# Designing a minibinder against a HEPN domain-containing protein

A helical surface that mixes hydrophobic and charged side chains poses a chemical problem: a binder has to cover the oily patches without cutting off charges from both water and a partner. The target here, a HEPN domain-containing protein from Alteromonadales, presents such a surface. All structures and binding outcomes described below come from computational prediction, and none has been measured.

Target sequence: MQRIPDIRIWRTANEYQESSVILLEAGKGWSASILAALAIEIYLKSFLSTEVKIELDEDIYQSFKKTKRGHSLTELFYRIPKKYQDELVSGYEKTVCERTLIQRLERYNNLFFDARYIHEQNPTVYVDNLIVRLAEDIRNVVANISTQ

Starting minibinder, 71 residues: SPMSPRELLERLLRKAEEADRAALRRIAASGDRAEAVEDEEIREALRRVKAILRFLIPLEEREEEERRRRQ

The predicted pose of the binder on its target:
Amino acid sequence: MQRIPDIRIWRTANEYQESSVILLEAGKGWSASILAALAIEIYLKSFLSTEVKIELDEDIYQSFKKTKRGHSLTELFYRIPKKYQDELVSGYEKTVCERTLIQRLERYNNLFFDARYIHEQNPTVYVDNLIVRLAEDIRNVVANISTQ
Amino acid sequence: SPMSPRELLERLLRKAEEADRAALRRIAASGDRAEAVEDEEIREALRRVKAILRFLIPLEEREEEERRRRQ
């Protein structure tokens, strides 16, 4: 039985990942980056147990109420069981040999805010086209793990 | 024929709203607390998605209208 990664969850991210590519091709780099970040978040959440997802959602809600920065991509990644962390890193680094998965996630830790704040705070960071490629790369890794 | 950025985002929002309503209907119909928790989880995840899409759509509407006025 394969409950992790949860295919019901990571499959929904595919449309956001595909839409990020379409938006980037249409010259909408900011919107593309936001959808790519959303897709990555969902791909990573697909490896979390129900109990951990409940805790994560409460953290998001409290950060929202306090107008704080939400969870980062690396914080989310480290909540994944170590076994799947290793599978994600191994799968990513077999196909993307110039960078580690963690280095790529760290680059975008601060991009992942409420949409209202991203436009005003770090425009040069979130216009980076590489997050759209990261979402595509992570999709491929997650799909490969899911079909094993 | 390519879908405009606005149309793409609107389609995504409609799908998120439908998923949210479906989860709410399942919660209302459920006598099983475990199922209700899973559906509440879905609704909470969709809250962020809908907020992001509702923020992006007006920006793309303005761009689309400007493009039409120039044509």

The binder meets the target with two helices. Each candidate makes one or two swaps in the parent sequence, meaning the best design so far, and is compared with it.

1. The first candidate swaps V to M at position 49, in the binder's second helix, where valine rests against target Y16 and L38. Predicted affinity is about the same, so valine stays. Methionine keeps both contacts and reaches target I42, while binder L53 picks up target Y16. There seems to be room for a longer hydrophobic side chain, though the cost of ordering a flexible methionine may offset the added contact.

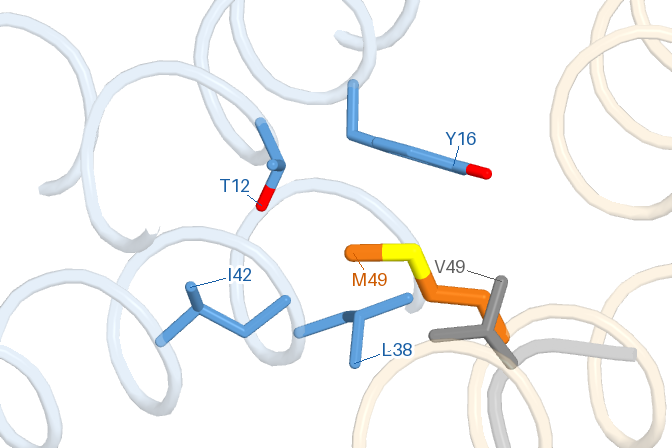
V to M at position 49, with the old side chain in gray, the new one in orange and target T12, Y16, L38 and I42 in blue. These views use one predicted model apiece and draw its polar contacts as dashes; a bond that most other predictions lack is treated as absent in the text.

2. A to D at position 16 changes a first-helix alanine that has no consistent contact with the target. The modelled interaction gets much weaker, and the swap is dropped. The binder can no longer be placed reliably, so there are no new contacts to inspect. Aspartate favors a helix far less than alanine does, and its charge may also be unwelcome here.

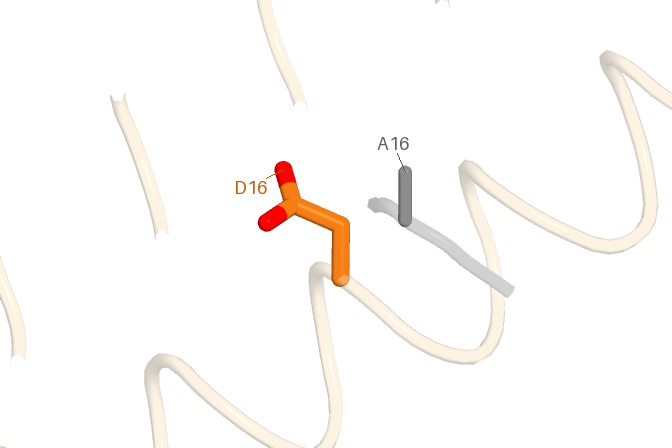
A to D at position 16, with the candidate superimposed on the parent's pose.

3. In the second helix, L to F at position 59 replaces a leucine that lies against target W30. Predicted affinity is higher, and F59 joins the parent sequence. Phenylalanine keeps the same partner, and binder R48 and I52 now both touch target F113. A flat aromatic ring probably fits the broad face of tryptophan better and may help settle the rest of the helix.

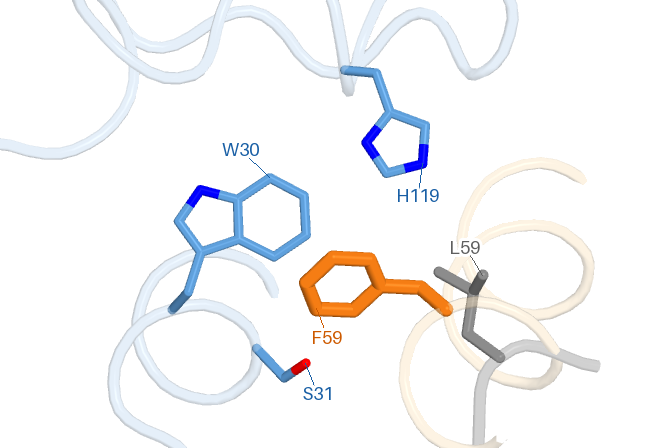
L to F at position 59, beside target W30, S31 and H119.

4. This candidate pairs L to F at position 12 with V to A at position 49. Binder L12, in the first helix, touches target E15 and Y16, while V49 touches target Y16 and L38. Predicted affinity is far lower, and neither swap is kept. No dependable bound arrangement emerges. Adding bulk on one side of the target tyrosine and removing it on another could spoil the fit, but either swap alone might be responsible.

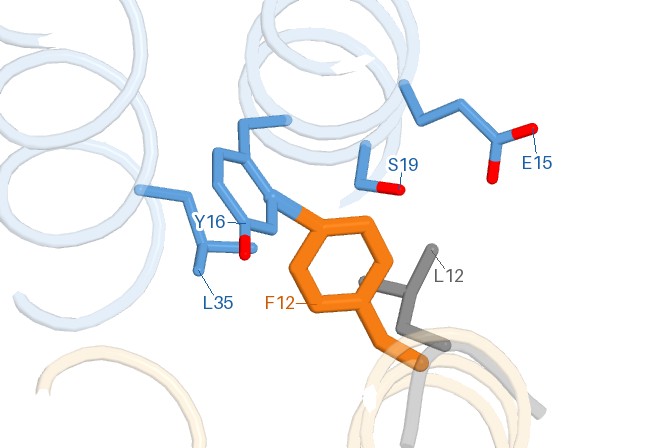
L to F at position 12, with target E15, Y16, S19 and L35.

5. V to M at position 49 returns, now alongside F59, with the valine still contacting target Y16 and L38. The modelled interaction is essentially unchanged, as is the parent sequence. Methionine adds target T12 and I42, and binder L53 gains target Y16, but binder I52 loses target F113. Once again, reaching more of the target brings no clear benefit.

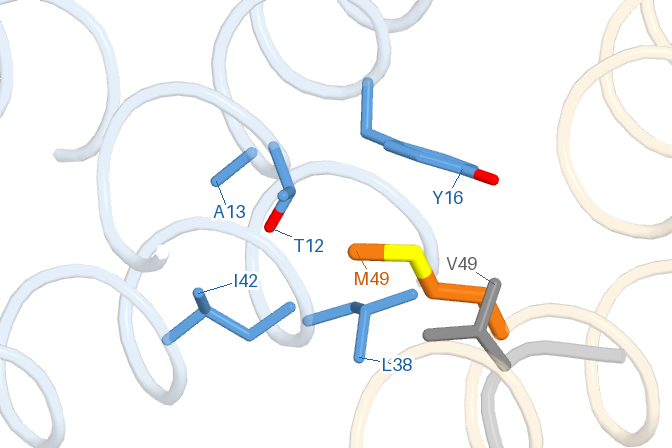
V to M at position 49, among target T12, A13, Y16, L38 and I42.

6. M to L at position 3 comes with E to D at position 41. Binder M3 sits in a loop without a regular partner, while binder E41, in the second helix, forms a salt bridge with target K53. The modelled interaction gets stronger, and both swaps are carried forward. L3 also has no regular partner. D41 keeps the bridge and hydrogen-bonds to target T50, despite nearing the negative charge of target D6. Binder A51 gains target A115 as R48 loses target F113. The shorter acid may suit this polar patch, though its effect is not isolated.

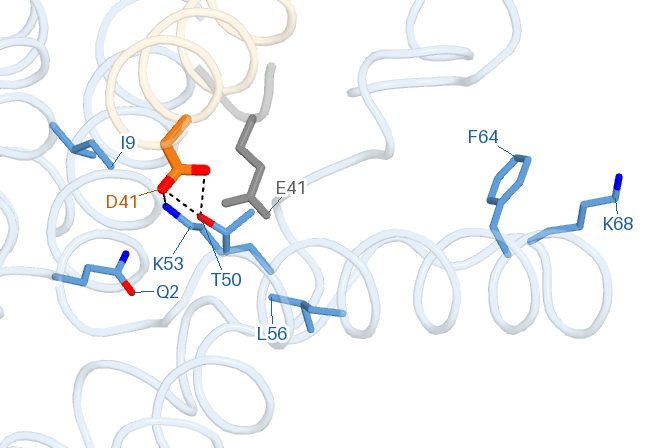
E to D at position 41, with target residues including Q2, I9, T50 and K53.

7. The next swaps are L to A at position 56 and F to Y at position 59. In the second helix, L56 nestles against target W30, S31 and I34, and F59 shares the tryptophan. Predicted affinity is much lower, so both are discarded. Y59 still meets target W30, but A56 only grazes it. Binder R48 loses a hydrogen bond to the backbone of target F113, and A51 leaves target A115. The gap left by leucine is a likely cause, although tyrosine's hydroxyl could contribute.

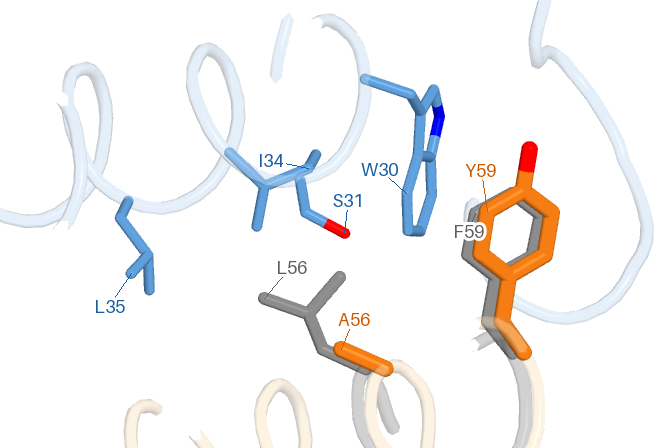
L to A at position 56 and F to Y at position 59, with target W30, S31, I34 and L35.

8. R to S at position 26 is combined with V to I at position 49. Binder R26, in the first helix, lies near the similarly charged target R8, and V49 contacts target Y16 and L38. The modelled interaction gets weaker, and the parent sequence stands. Serine makes no lasting contact, isoleucine adds target I42, and binder A51 loses target A115. Since methionine is tolerated at 49, size alone is an unlikely explanation. Isoleucine's stiffer, branched shape may fit poorly, or serine may loosen its helix.

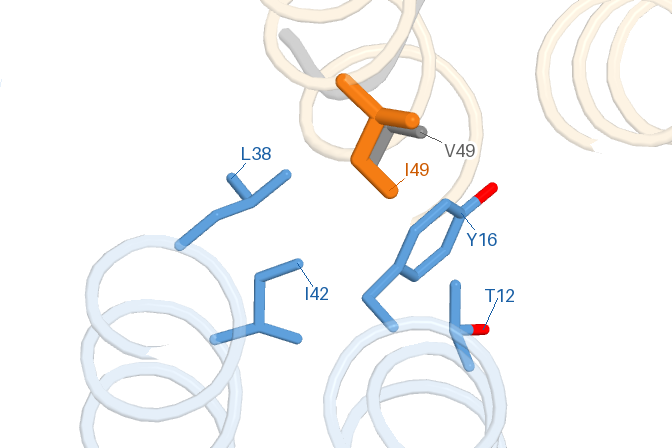
V to I at position 49, facing target T12, Y16, L38 and I42.

9. I to W at position 42 alters a second-helix isoleucine that leans on target R8. Predicted affinity is higher, and W42 enters the parent sequence. Tryptophan lies across target I9, T12 and I42, probably burying more nonpolar surface. Its neighbors adjust: binder V37 reaches target I54, and E38 trades a salt bridge with target R8 for a hydrogen bond to target T50, near the like-charged target D6. Binder L12 and K15 stop packing against target E15, although the lysine keeps its salt bridge.

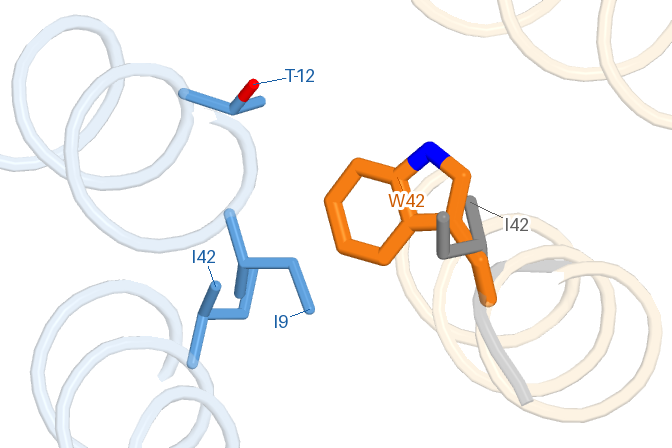
I to W at position 42, with target I9, T12 and I42 and the previous binder superimposed on the new pose.

10. In the first helix, R to H at position 11 accompanies K to L at position 15. R11 has no persistent target partner, whereas K15 pairs with target E15. The modelled interaction gets far weaker, and both swaps are rejected. The prediction finds no reliable placement for the binder. Leucine cannot form the salt bridge, which is a plausible cause, but both swaps remove positive charge and their effects cannot be separated.

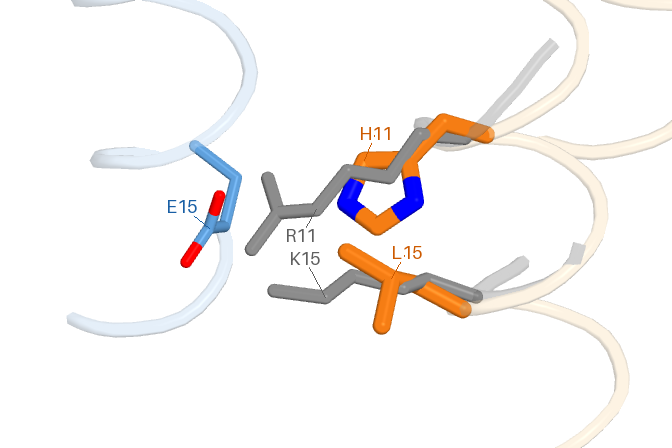
R to H at position 11 and K to L at position 15, with target E15.

11. L to A at position 8 shortens a first-helix side chain that sits against target S19, I22 and L23. Predicted affinity is far lower, so leucine is retained. Alanine holds none of those contacts. Binder L12 and K15 regain packing with target E15, but binder E38, D41 and W42 lose contacts with target T50, K45 and I42, respectively. Leucine appears to anchor this end of the binder on a hydrophobic patch that a methyl group cannot reach.

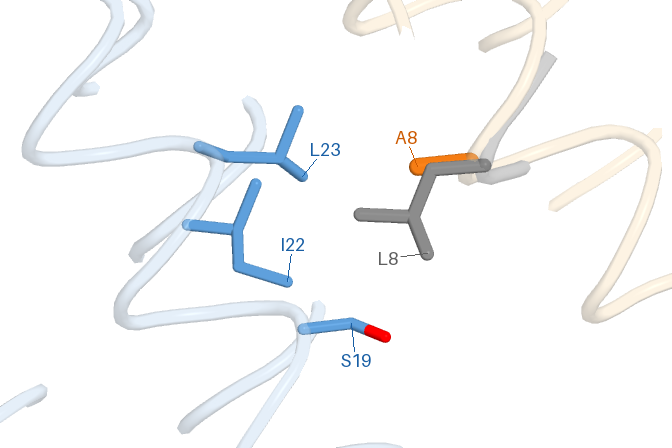
L to A at position 8, opposite target S19, I22 and L23.

12. L to Q at position 8 puts a polar side chain of similar size where leucine meets target S19, I22 and L23. The modelled interaction gets much weaker, and the swap is set aside. Glutamine retains only target L23. Binder R48 gains target F112, but the salt bridges from binder E38 and D41 to target K53 and K45 disappear. Together with the alanine result, this suggests that the position needs both reach and nonpolar character.

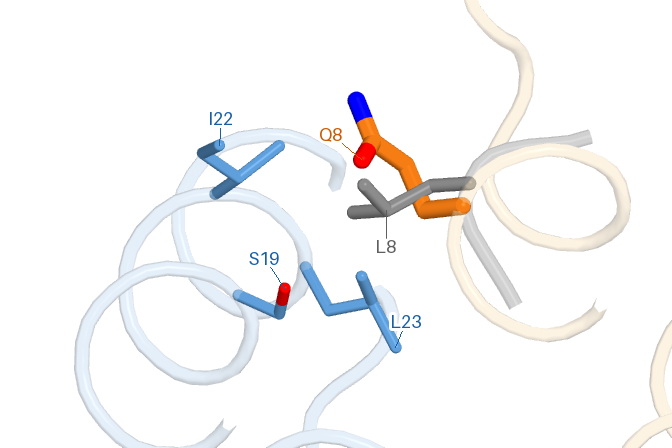
L to Q at position 8, with target S19, I22 and L23.

13. A to D at position 19 changes another first-helix alanine without a regular target contact. The candidate has much lower predicted affinity and is not kept. Aspartate just brushes target T12. Binder D39 gains a salt bridge with target R8, while E38 loses its hold on target T50 and its bridge to target K53. An unpaired charge so near the interface may be costly, as may aspartate's poor fit to a helix.

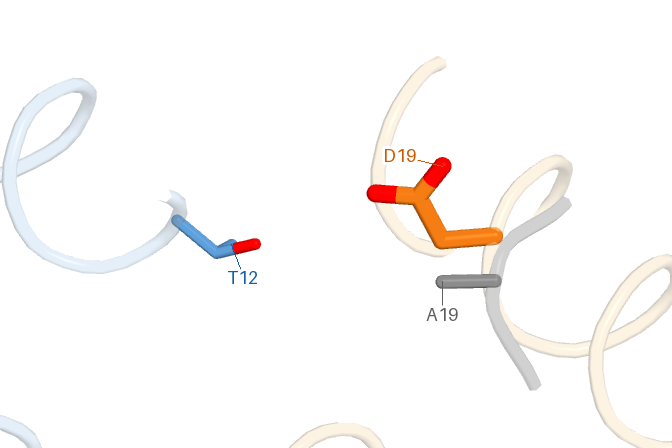
A to D at position 19, near target T12.

14. A to G at position 34 removes a methyl group in the second helix that only lightly touches target T50. The modelled interaction gets far weaker, and alanine remains. Glycine has no stable contact, and binder E38 and D41 lose their bridges to target K53 and K45. Alanine's faint contact hardly explains so large an effect. More likely, glycine's flexibility unsettles the helix that presents those acids.

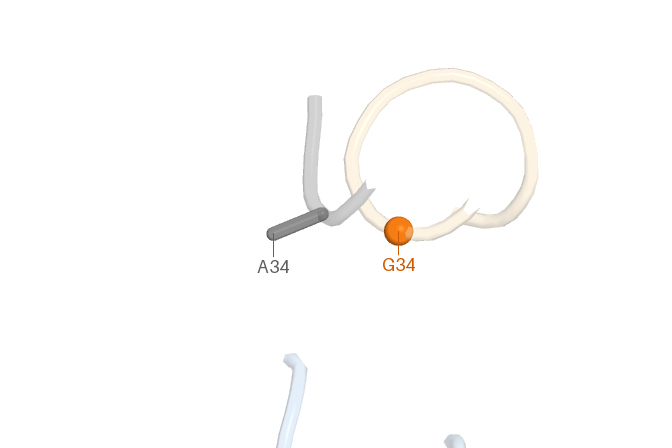
A to G at position 34 of the binder.

15. L to R at position 12 replaces the first-helix leucine that now rests on target Y16 alone. Predicted affinity is much lower, leaving the parent sequence as it is. Arginine contacts target E15 and Y16 and hydrogen-bonds to target S19. However, binder V37 leaves target T50 and I54, and E38 loses its bridge to target K53. The new contacts probably fail to repay the cost of fitting a long, charged side chain into a sheltered spot.

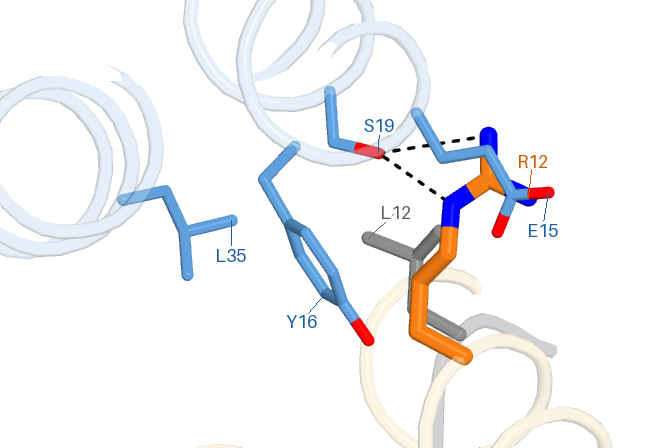
L to R at position 12, among target E15, Y16, S19 and L35.

16. This candidate combines E to I at position 38 with D to E at position 41, both in the second helix. E38 hydrogen-bonds to target T50 and bridges to target K53, while D41 bridges to target K45 and touches K53. Each also lies near a target acid. The modelled interaction gets weaker, and neither swap is adopted. Isoleucine touches only target S49, the new glutamate finds no steady partner, and binder V37 loses target I54. The lost polar pairings seem to outweigh any relief from repulsion, though each swap's share is unknown.

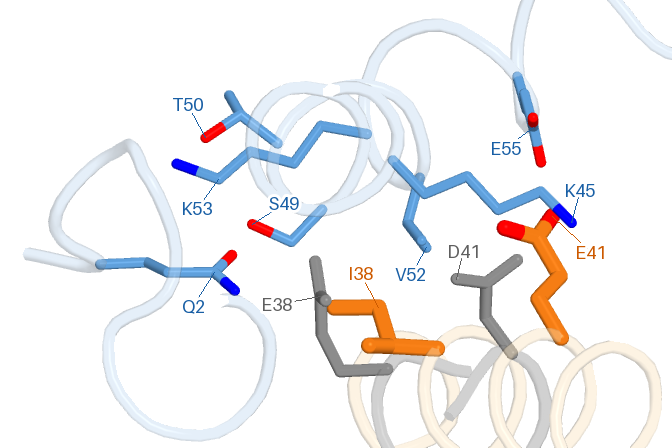
E to I at position 38 and D to E at position 41, with target residues including K45, S49, T50 and K53.

17. A to D at position 16 is tried in the current parent sequence, where this alanine skims target Y16. Predicted affinity is far lower, and alanine is kept. Aspartate hydrogen-bonds to the tyrosine, and binder D39, F55 and F59 gain target R8, R116 and H119, respectively. Yet the bridges to target K45 and K53 break, and binder W42 loses target I42. Both tests of this swap suggest a cost in charge burial or helix stability that new contacts do not cover.

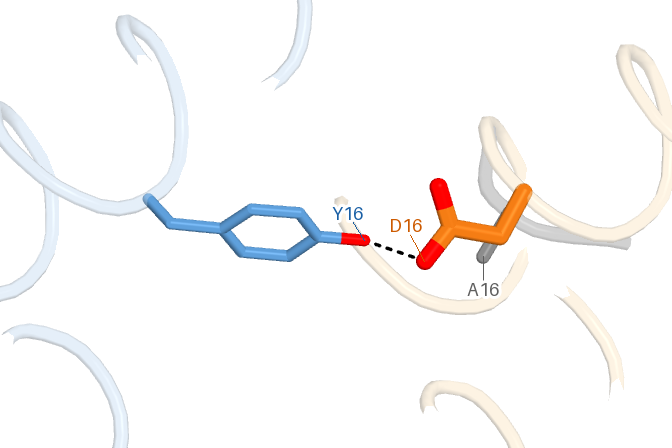
A to D at position 16, beside target Y16.

The best design overall is candidate 9, whose predicted affinity is far higher than that of the starting binder and whose interface is modelled with confidence. It carries M to L at position 3, E to D at position 41, I to W at position 42 and L to F at position 59.

Final sequence: SPLSPRELLERLLRKAEEADRAALRRIAASGDRAEAVEDEDWREALRRVKAILRFLIPFEEREEEERRRRQ

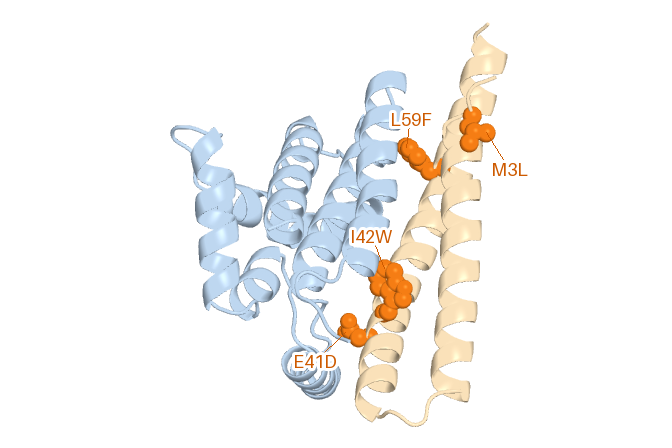
The final complex, with the target in pale blue, the binder in pale orange and side chains that differ from the start as orange spheres.

The predictions favor a hydrophobic face spanning both binder helices, with aromatic rings at two sites: binder W42 over target I9, T12 and I42, and binder F59 against target W30. They favor leucine at position 8 for target I22 and L23, at 12 for target Y16 and, judging from a paired swap, at 56 for target W30, S31 and I34. Position 49, facing target Y16 and L38, accepts valine or methionine.

Around that face, the favored design pairs opposite charges: binder K15 with target E15, binder E38 and D41 with target K53 and K45, and binder R48 with target E41. None of these positions is swapped alone, so their individual worth is less certain. The predictions argue against shrinking the interface leucines or making them polar, against aspartate at positions 16 and 19, and against glycine at 34. At those three positions they favor keeping the small, helix-forming alanine, even though it hardly touches the target.